Engineer: The target is a DUF695 domain-containing protein from Flavobacteriaceae, possibly a single domain of it: MSDQSMSIRVLEVGGFKATGVINMSYANFSDKDKYPYAFVIELSLVETEREYPTWEENERLEEIENNIIDILRRTQSDIHYVGKMTRRGVRDIFCYLASDDIDGEAIGAYCDTIEDTIDIHIEIEEDKDWEIVSKLIS

Our starting binder is a nanobody: QVQLQESGGGLVQPGGSLRLSCAASGSTFSRYTMGWYRQPPGKQREWVATITSAGVIKYADSVKGRFAISRDNAKNTVYLQMNDLKPEDTAVYYCNAVFAVDDSWGQGTQVTVSS

Predicted complex (target, then binder):
């Protein structure tokens, strides 16, 4: 278990403040090539224009994240949670997986239950050099 | 790294319309939040509109009801339809693409609204 390395990063993206919560233990992770599938969850708050969500909005975003990750655990034994970036009305969550064996029907069914104030975009793609997160963990 | 090229700028009379386009290449377009920004003469660049990968649209108060952002993922293109243009809309308009910590900017297209 390596969750003790979570760091807070603040930077500017697209002219707005972005806040990352990143597991920096992945900076020196030697097995990146064994987990070549990036699973990225984008959660968009439809009505929020603030740079950071309210406490209540954040609790809801974390609940959604946790429920999706629980579905991933049904088919993936190792889920490498690199972290999340929060920017104006958007939260991106970055995980790396050994395979693309995911229960897309279960994920879709869960996402259909979510209120209209939050829109969701999920992608899985091969990224064996971990380029998507490289600047987050460097 | 995504590369962006704007087009559609020009000279227009007050009350007129223009449609800006921004073509993206070199990366997966669908994962990006796309945006339009503008820099009026002698002022700092200011945000105009964004559209997220999930399709959530937001506008600056100064353009609400007059401007419409849209995207076509099949063509890797984002658009800004600008209606009821005013002299204060005169600016260089920039396309922006954001994913994770990376942002990319186009070179800009000039919009001039002459009275």
């Amino acid at each position: 278990m390596s969750d003790q390395s979570m760091s807070i990063r603040v930077l500017e993206v697209g002219g707005f403040k972005a806040t990352g919560v990143i597991n920096m233990s992945y900076a020196n992770f030697s097995d990146k090539d064994k987990y070549p599938y990036a699973f990225v969850i984008e959660l968009s708050l439809v009505e929020t224009e603030r740079e950071y969500p309210t406490w209540e909005e954040n609790e809801r975003l974390e609940e959604i994240e946790n429920n999706i990750i629980d579905i991933l655990r049904r088919t993936q034994s190792d889920i490498h949670y690199v972290g999340k970036m929060t920017r104006r009305g958007v939260r991106d969550i970055f995980c790396y997986l050994a395979s693309d064996d995911i229960d897309g029907e279960a994920i879709g069914a869960y996402c259909d239950t979510i209120e209209d104030t939050i829109d969701i975009h999920i992608e899985i793609e091969e990224d064996k050099d971990w380029e998507i997160v490289s600047k987050l963990i460097s | 790294q995504v590369q962006l090229q704007e087009s559609g700028g020009g000279l227009v009379q007050p009350g007129g319309s223009l449609r800006l386009s921004c073509a993206a290449s070199g990366s997966t377009f669908s994962r990006y939040t796309m945006g339009w920004y503008r820099q009026p003469p002698g002022k700092q660049r200011e945000w105009v509109a964004t559209i997220t990968s999930a399709g959530v649209i937001k506008y600056a108060d100064s353009v609400k009801g007059r401007f419409a952002i849209s995207r076509d993922n099949a063509k890797n293109t984002v658009y800004l339809q600008m209606n009821d243009l005013k002299p204060e809309d005169t600016a260089v308009y920039y396309c922006n693409a954001v994913f994770a910590v990376d942002d990319s900017w186009g070179q800009g297209t000039q919009v001039t609204v002459s009275s």

Where does it sit?

Analyst: Across the target's strands, from a hydrophobic patch around V13 and F94 to an acidic stretch around E42, E123 and E125, with loops and a helix alongside. Numbering is sequential along each chain, not an antibody scheme. All structures and mutation effects are computed predictions, not measurements.

Engineer: Does R31->K in CDR1 cost us any binding?

Analyst: No, predicted binding improves, making this the running best. Lysine keeps the salt bridge to target E125 and adds packing against target E123, which may outweigh three hydrogen bonds lost elsewhere.

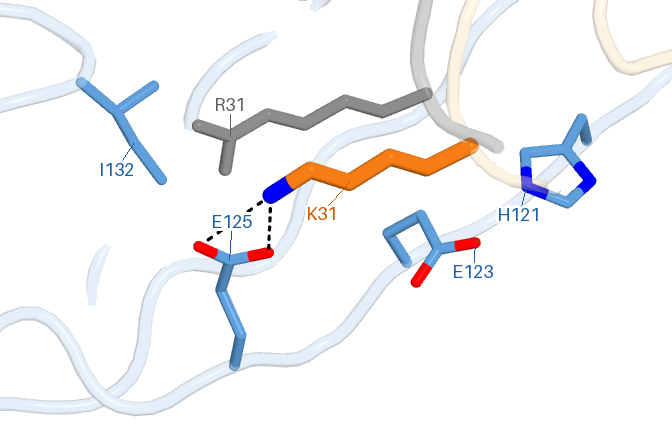
R31->K near target E123 and E125, with the old side chain gray, the new one orange and target residues blue. In every panel, a dashed line is a polar contact in that particular model; a bond that most other predictions lack is treated as absent in the text.

Engineer: What does A54->Y/Y59->D in CDR2 do to the strength of the complex?

Analyst: It is predicted to weaken it greatly. Position 54 moves from target D119 to H121, and binder S53 loses its hydrogen bond to target E42. Position 59 had little contact to lose, so crowding by tyrosine is plausible, though unproven.

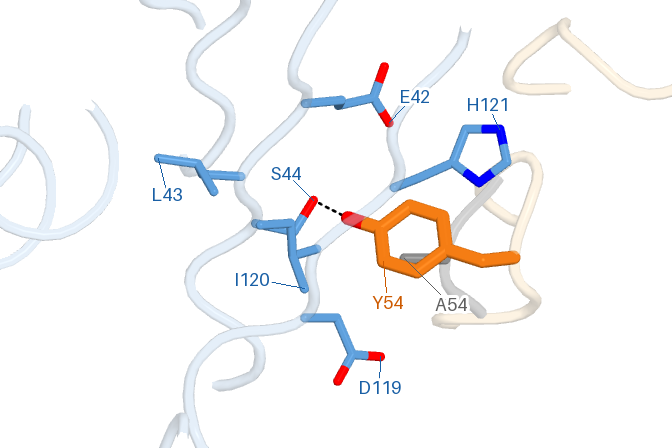
A54->Y near target E42, D119 and H121.

Engineer: Report the expected outcome of S30->R/N96->Q/V98->F/D103->E relative to the running best.

Analyst: Likely severely impaired, with no reliable pose to interpret. In the running best, CDR3 residues V98 and D103 lie against target V13 and G14. Phenylalanine might not fit there, but no mutation is isolated.

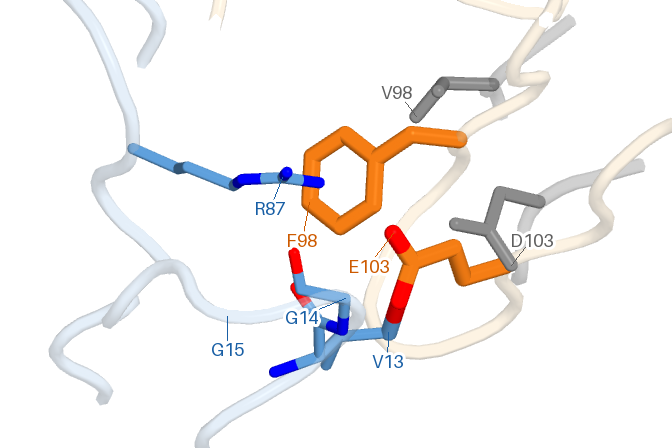
D103->E and V98->F near target V13, G14 and R87.

Engineer: Briefly: A54->I/V98->E/V101->S/D102->Q and binding?

Analyst: Much worse in the prediction, and the binder cannot be placed with confidence. Two valines that covered hydrophobic target residues turn polar, and the charge pairing with target K135 disappears. Any of the changes could contribute.

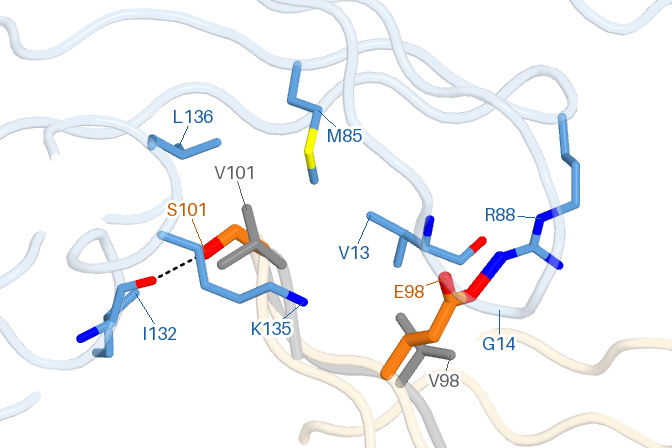
V101->S and V98->E near target V13, M85 and L136.

Engineer: Does K31->R/K58->R cost us anything?

Analyst: Yes, predicted binding drops. In CDR2, R58 keeps lysine's hydrogen bonds to the target backbone at L45 and T48, while binder R31 gives up packing on target E123. Undoing the earlier gain may be explanation enough.

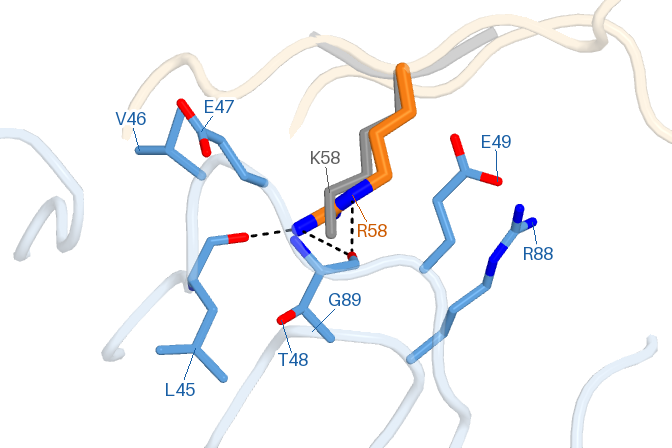
K58->R near target L45 and T48.

Engineer: What does D103->E alone do to the complex?

Analyst: Nothing notable is predicted, so it is not kept. Either acid hydrogen-bonds to the backbone of target G14, although the longer one loses the packing there.

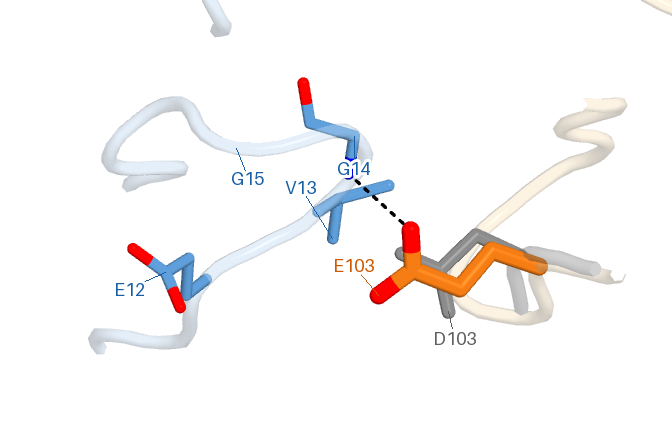
D103->E near target V13 and G14.

Engineer: How is V98->I expected to compare with the running best?

Analyst: Likely comparable, so valine stays. Both rest against target V13, suggesting there is room for an extra methyl group but little reward for it.

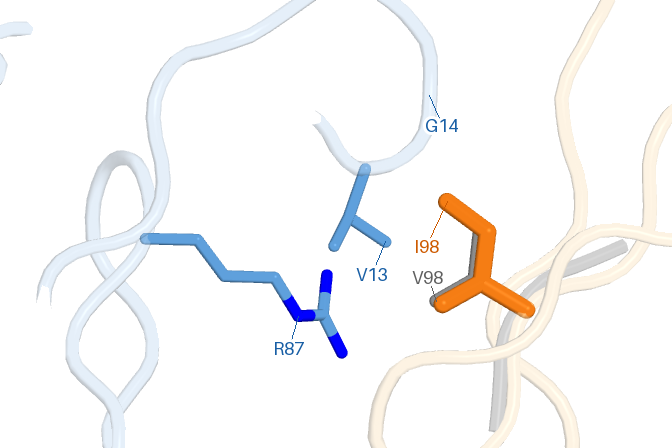
V98->I near target V13 and R87.

Engineer: S30->R/T33->I/S53->A/V98->I and binding?

Analyst: Predicted to improve it, and all four enter the running best. In CDR1, two marginal contacts become definite: R30 forms a salt bridge with target E123, and I33 meets target V90. Binder A53 stays against target H121 but loses serine's hydrogen bond to target E42, which now bonds to the backbone of binder A54. The credit cannot be divided yet.

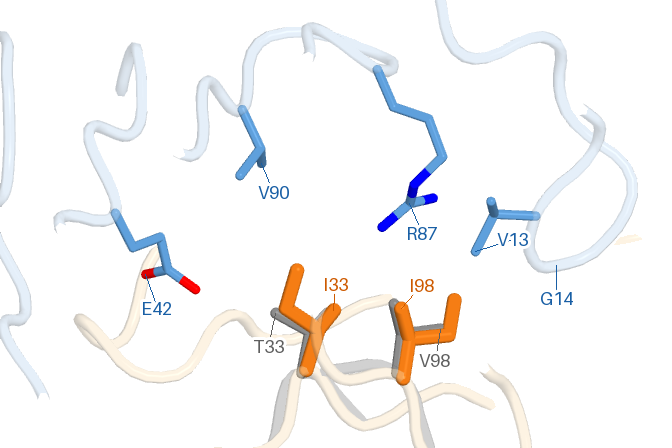
V98->I and T33->I near target V13, R87 and V90.

Engineer: Do we lose binding with R30->K/A54->T/V56->T/F99->L?

Analyst: Yes, a large loss is predicted, without a trustworthy pose. Binder A54 and V56 had nestled against target D119 and its neighbors, and binder F99 against target V40 and I132. Either patch may be disturbed.

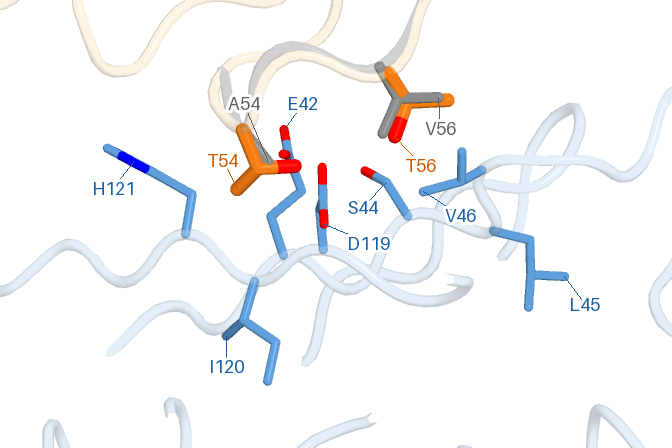
A54->T and V56->T laid onto the earlier design's pose, near target S44, V46 and D119.

Engineer: What does A54->P/V101->D do to the complex?

Analyst: It weakens sharply in the model, and the pose shifts. Proline has no backbone NH, and the bond from position 54 to target E42 disappears. Aspartate loses valine's contacts with target L11 and M85, while framework Y37 and W47 leave target G14 and F16. Both mutations are plausible causes.

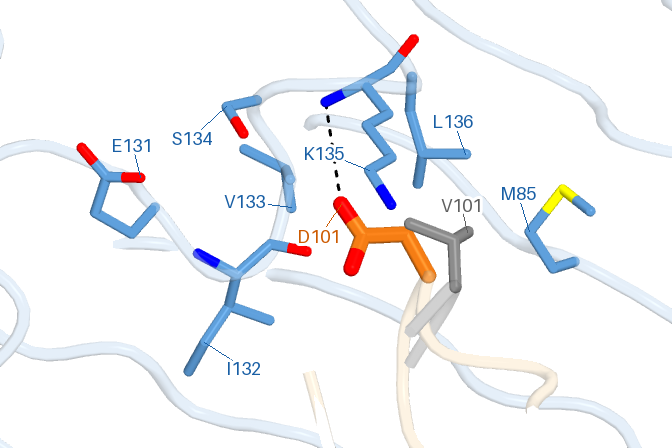
V101->D near target M85, K135 and L136.

Engineer: Give the expected outcome of T52->Y/F99->L.

Analyst: Likely far below the running best. Binder Y52 packs against target V90, which threonine only grazed, but binder I33 loses that contact. Leucine still reaches target I132 but no longer V40. Crowding in CDR2 and an underfilled patch under CDR3 could both matter.

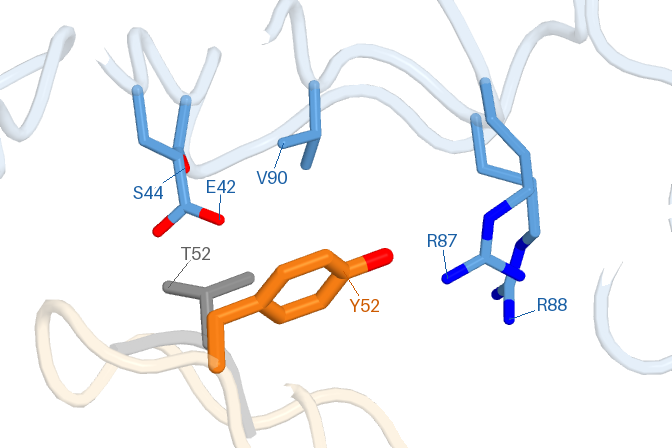
T52->Y near target E42, S44 and V90.

Engineer: Briefly: D102->Y in CDR3?

Analyst: No clear effect on predicted binding, so aspartate stays. Tyrosine trades the salt bridge to target K135 for packing on target I132 and K135, plus hydrogen bonds to S134 and the E131 backbone. The exchange appears even.

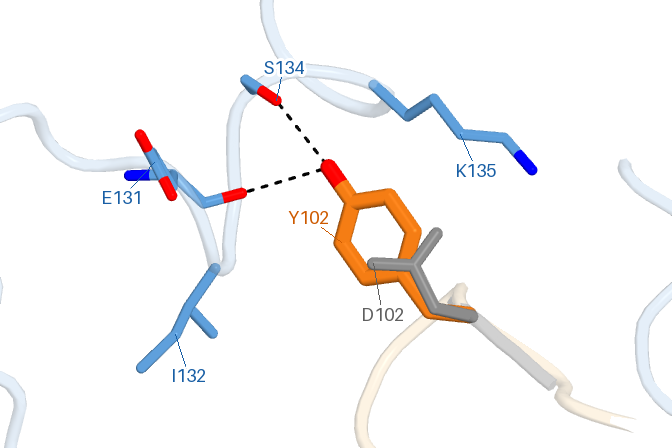
D102->Y near target E131, I132, S134 and K135.

Engineer: Does V101->E cost us binding?

Analyst: Yes, according to the prediction. Glutamate gains a salt bridge to target R9 but loses contact with target M85. The new pairing apparently does not repay placing a charge beside target L11 and L136.

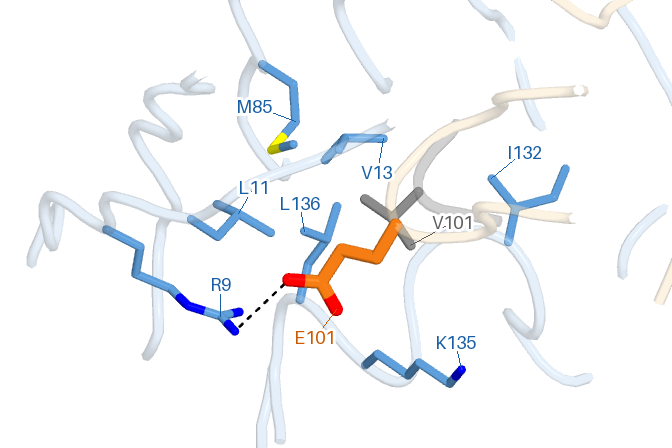
V101->E near target R9, L11, M85 and L136.

Engineer: How does I33->L/A54->L/V56->H/K58->D affect the complex?

Analyst: It is modelled as much weaker. Binder L33 only brushes target V90, L54 loses the backbone bond to target E42, and H56 keeps only target V46. Binder D58 swaps two bonds to the target backbone for a salt bridge with target R88. No single loss can be blamed.

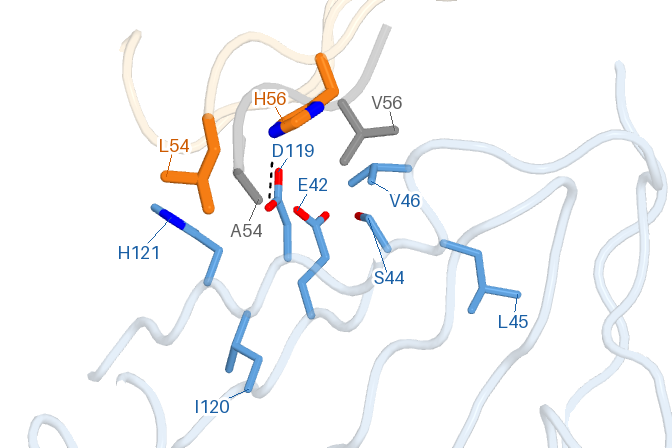
A54->L and V56->H near target V46, D119 and H121.

Engineer: What is expected of K31->A/D102->S against the running best?

Analyst: Likely impaired. The salt bridges to target E125 and K135 both vanish. Tyrosine at 102 managed without its bridge, but offered replacement contacts that serine lacks.

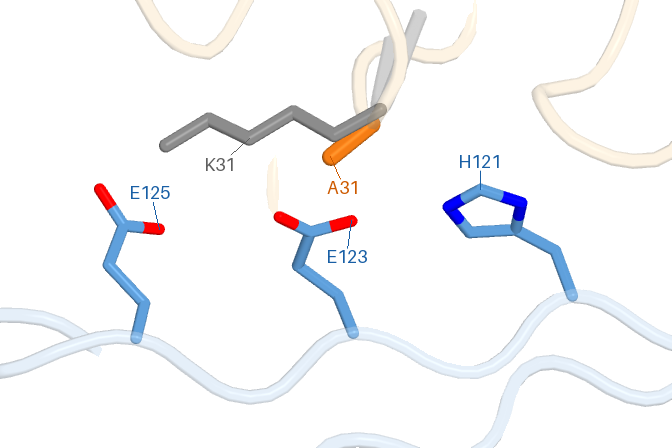
K31->A near target E123 and E125.

Engineer: R30->S/K31->R/I33->T/D103->E and binding?

Analyst: Little predicted change, so the running best stands. CDR1 returns to its starting sequence: S30 and T33 hydrogen-bond to target E123 and R87, and R31 pairs with target E125. Binder E103 adds contact with target V13. The tie hints that the retained A53 helped earlier, without isolating it.

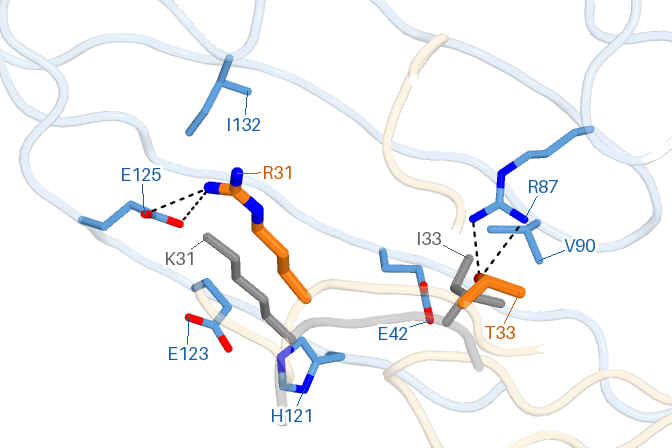
K31->R and I33->T near target R87, V90 and E125.

Engineer: Is there a binding cost to K58->Y/D103->E?

Analyst: No, a gain is predicted, and both are kept. Tyrosine preserves the bond to the target's L45 backbone, exchanges that at T48 for one at G89, and lies against target R88 and G89. Binder E103 again touches target V13. Since D103->E alone was neutral earlier, the ring's packing is the likelier cause.

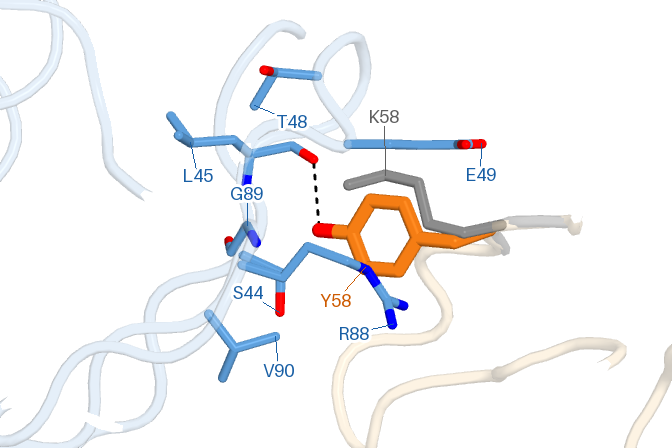
K58->Y near target L45, R88 and G89.

Engineer: What does A53->Y/V101->Y do to the strength of the complex?

Analyst: Predicted strength falls steeply, and no dependable pose emerges. Binder A53 sat against target H121, and V101 among target V13, M85, K135 and L136. Either space may be too tight for a ring.

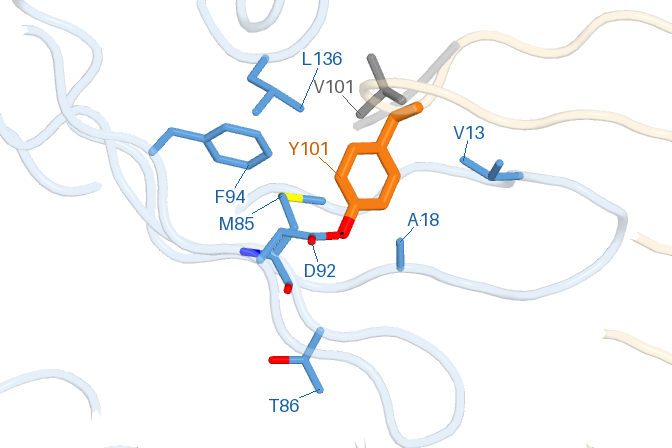
V101->Y near target V13, M85 and L136.

Engineer: Which design comes out best overall?

Analyst: The one carrying S30->R/R31->K/T33->I/S53->A/K58->Y/V98->I/D103->E, predicted to bind far better than the start, with a confidently modelled interface: QVQLQESGGGLVQPGGSLRLSCAASGSTFRKYIMGWYRQPPGKQREWVATITAAGVIYYADSVKGRFAISRDNAKNTVYLQMNDLKPEDTAVYYCNAIFAVDESWGQGTQVTVSS

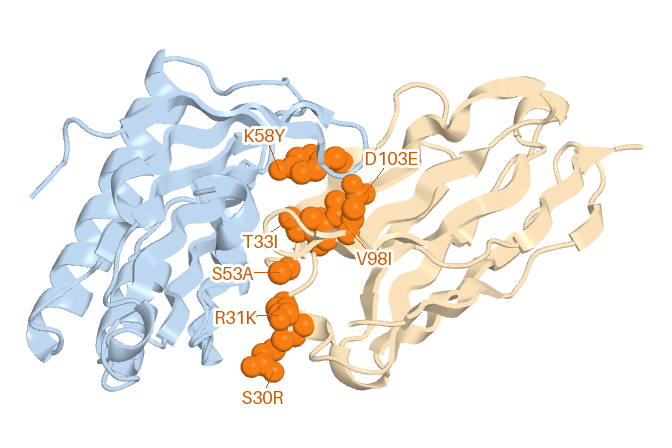
The final complex, with the target pale blue, the binder pale orange and side chains that differ from the start as orange spheres.

Engineer: What does this target want from a binder?

Analyst: The predictions favor a hydrophobic CDR3: valine or isoleucine at 98 against target V13, F99 against target V40 and I132, and V101 against target M85 and L136. Position 102 accepts aspartate or tyrosine, and 103 either acid.

In CDR1, they favor lysine at 31, facing target E123 and E125, with R30 and I33 compatible but apparently dispensable. In CDR2, they favor small residues at 52 to 54, valine at 56 and tyrosine at 58 against the target's R88 and G89 loop. Framework Y37 and W47 also make contact, but no variant tests them.

They disfavor an acid at 101 and stripping the contacts at 31 and 102 together. Every variant that replaces A54, puts leucine at 99, or adds an aromatic ring at 52, 53, 98 or 101 fares far worse, though always alongside other mutations, so those warnings are less certain.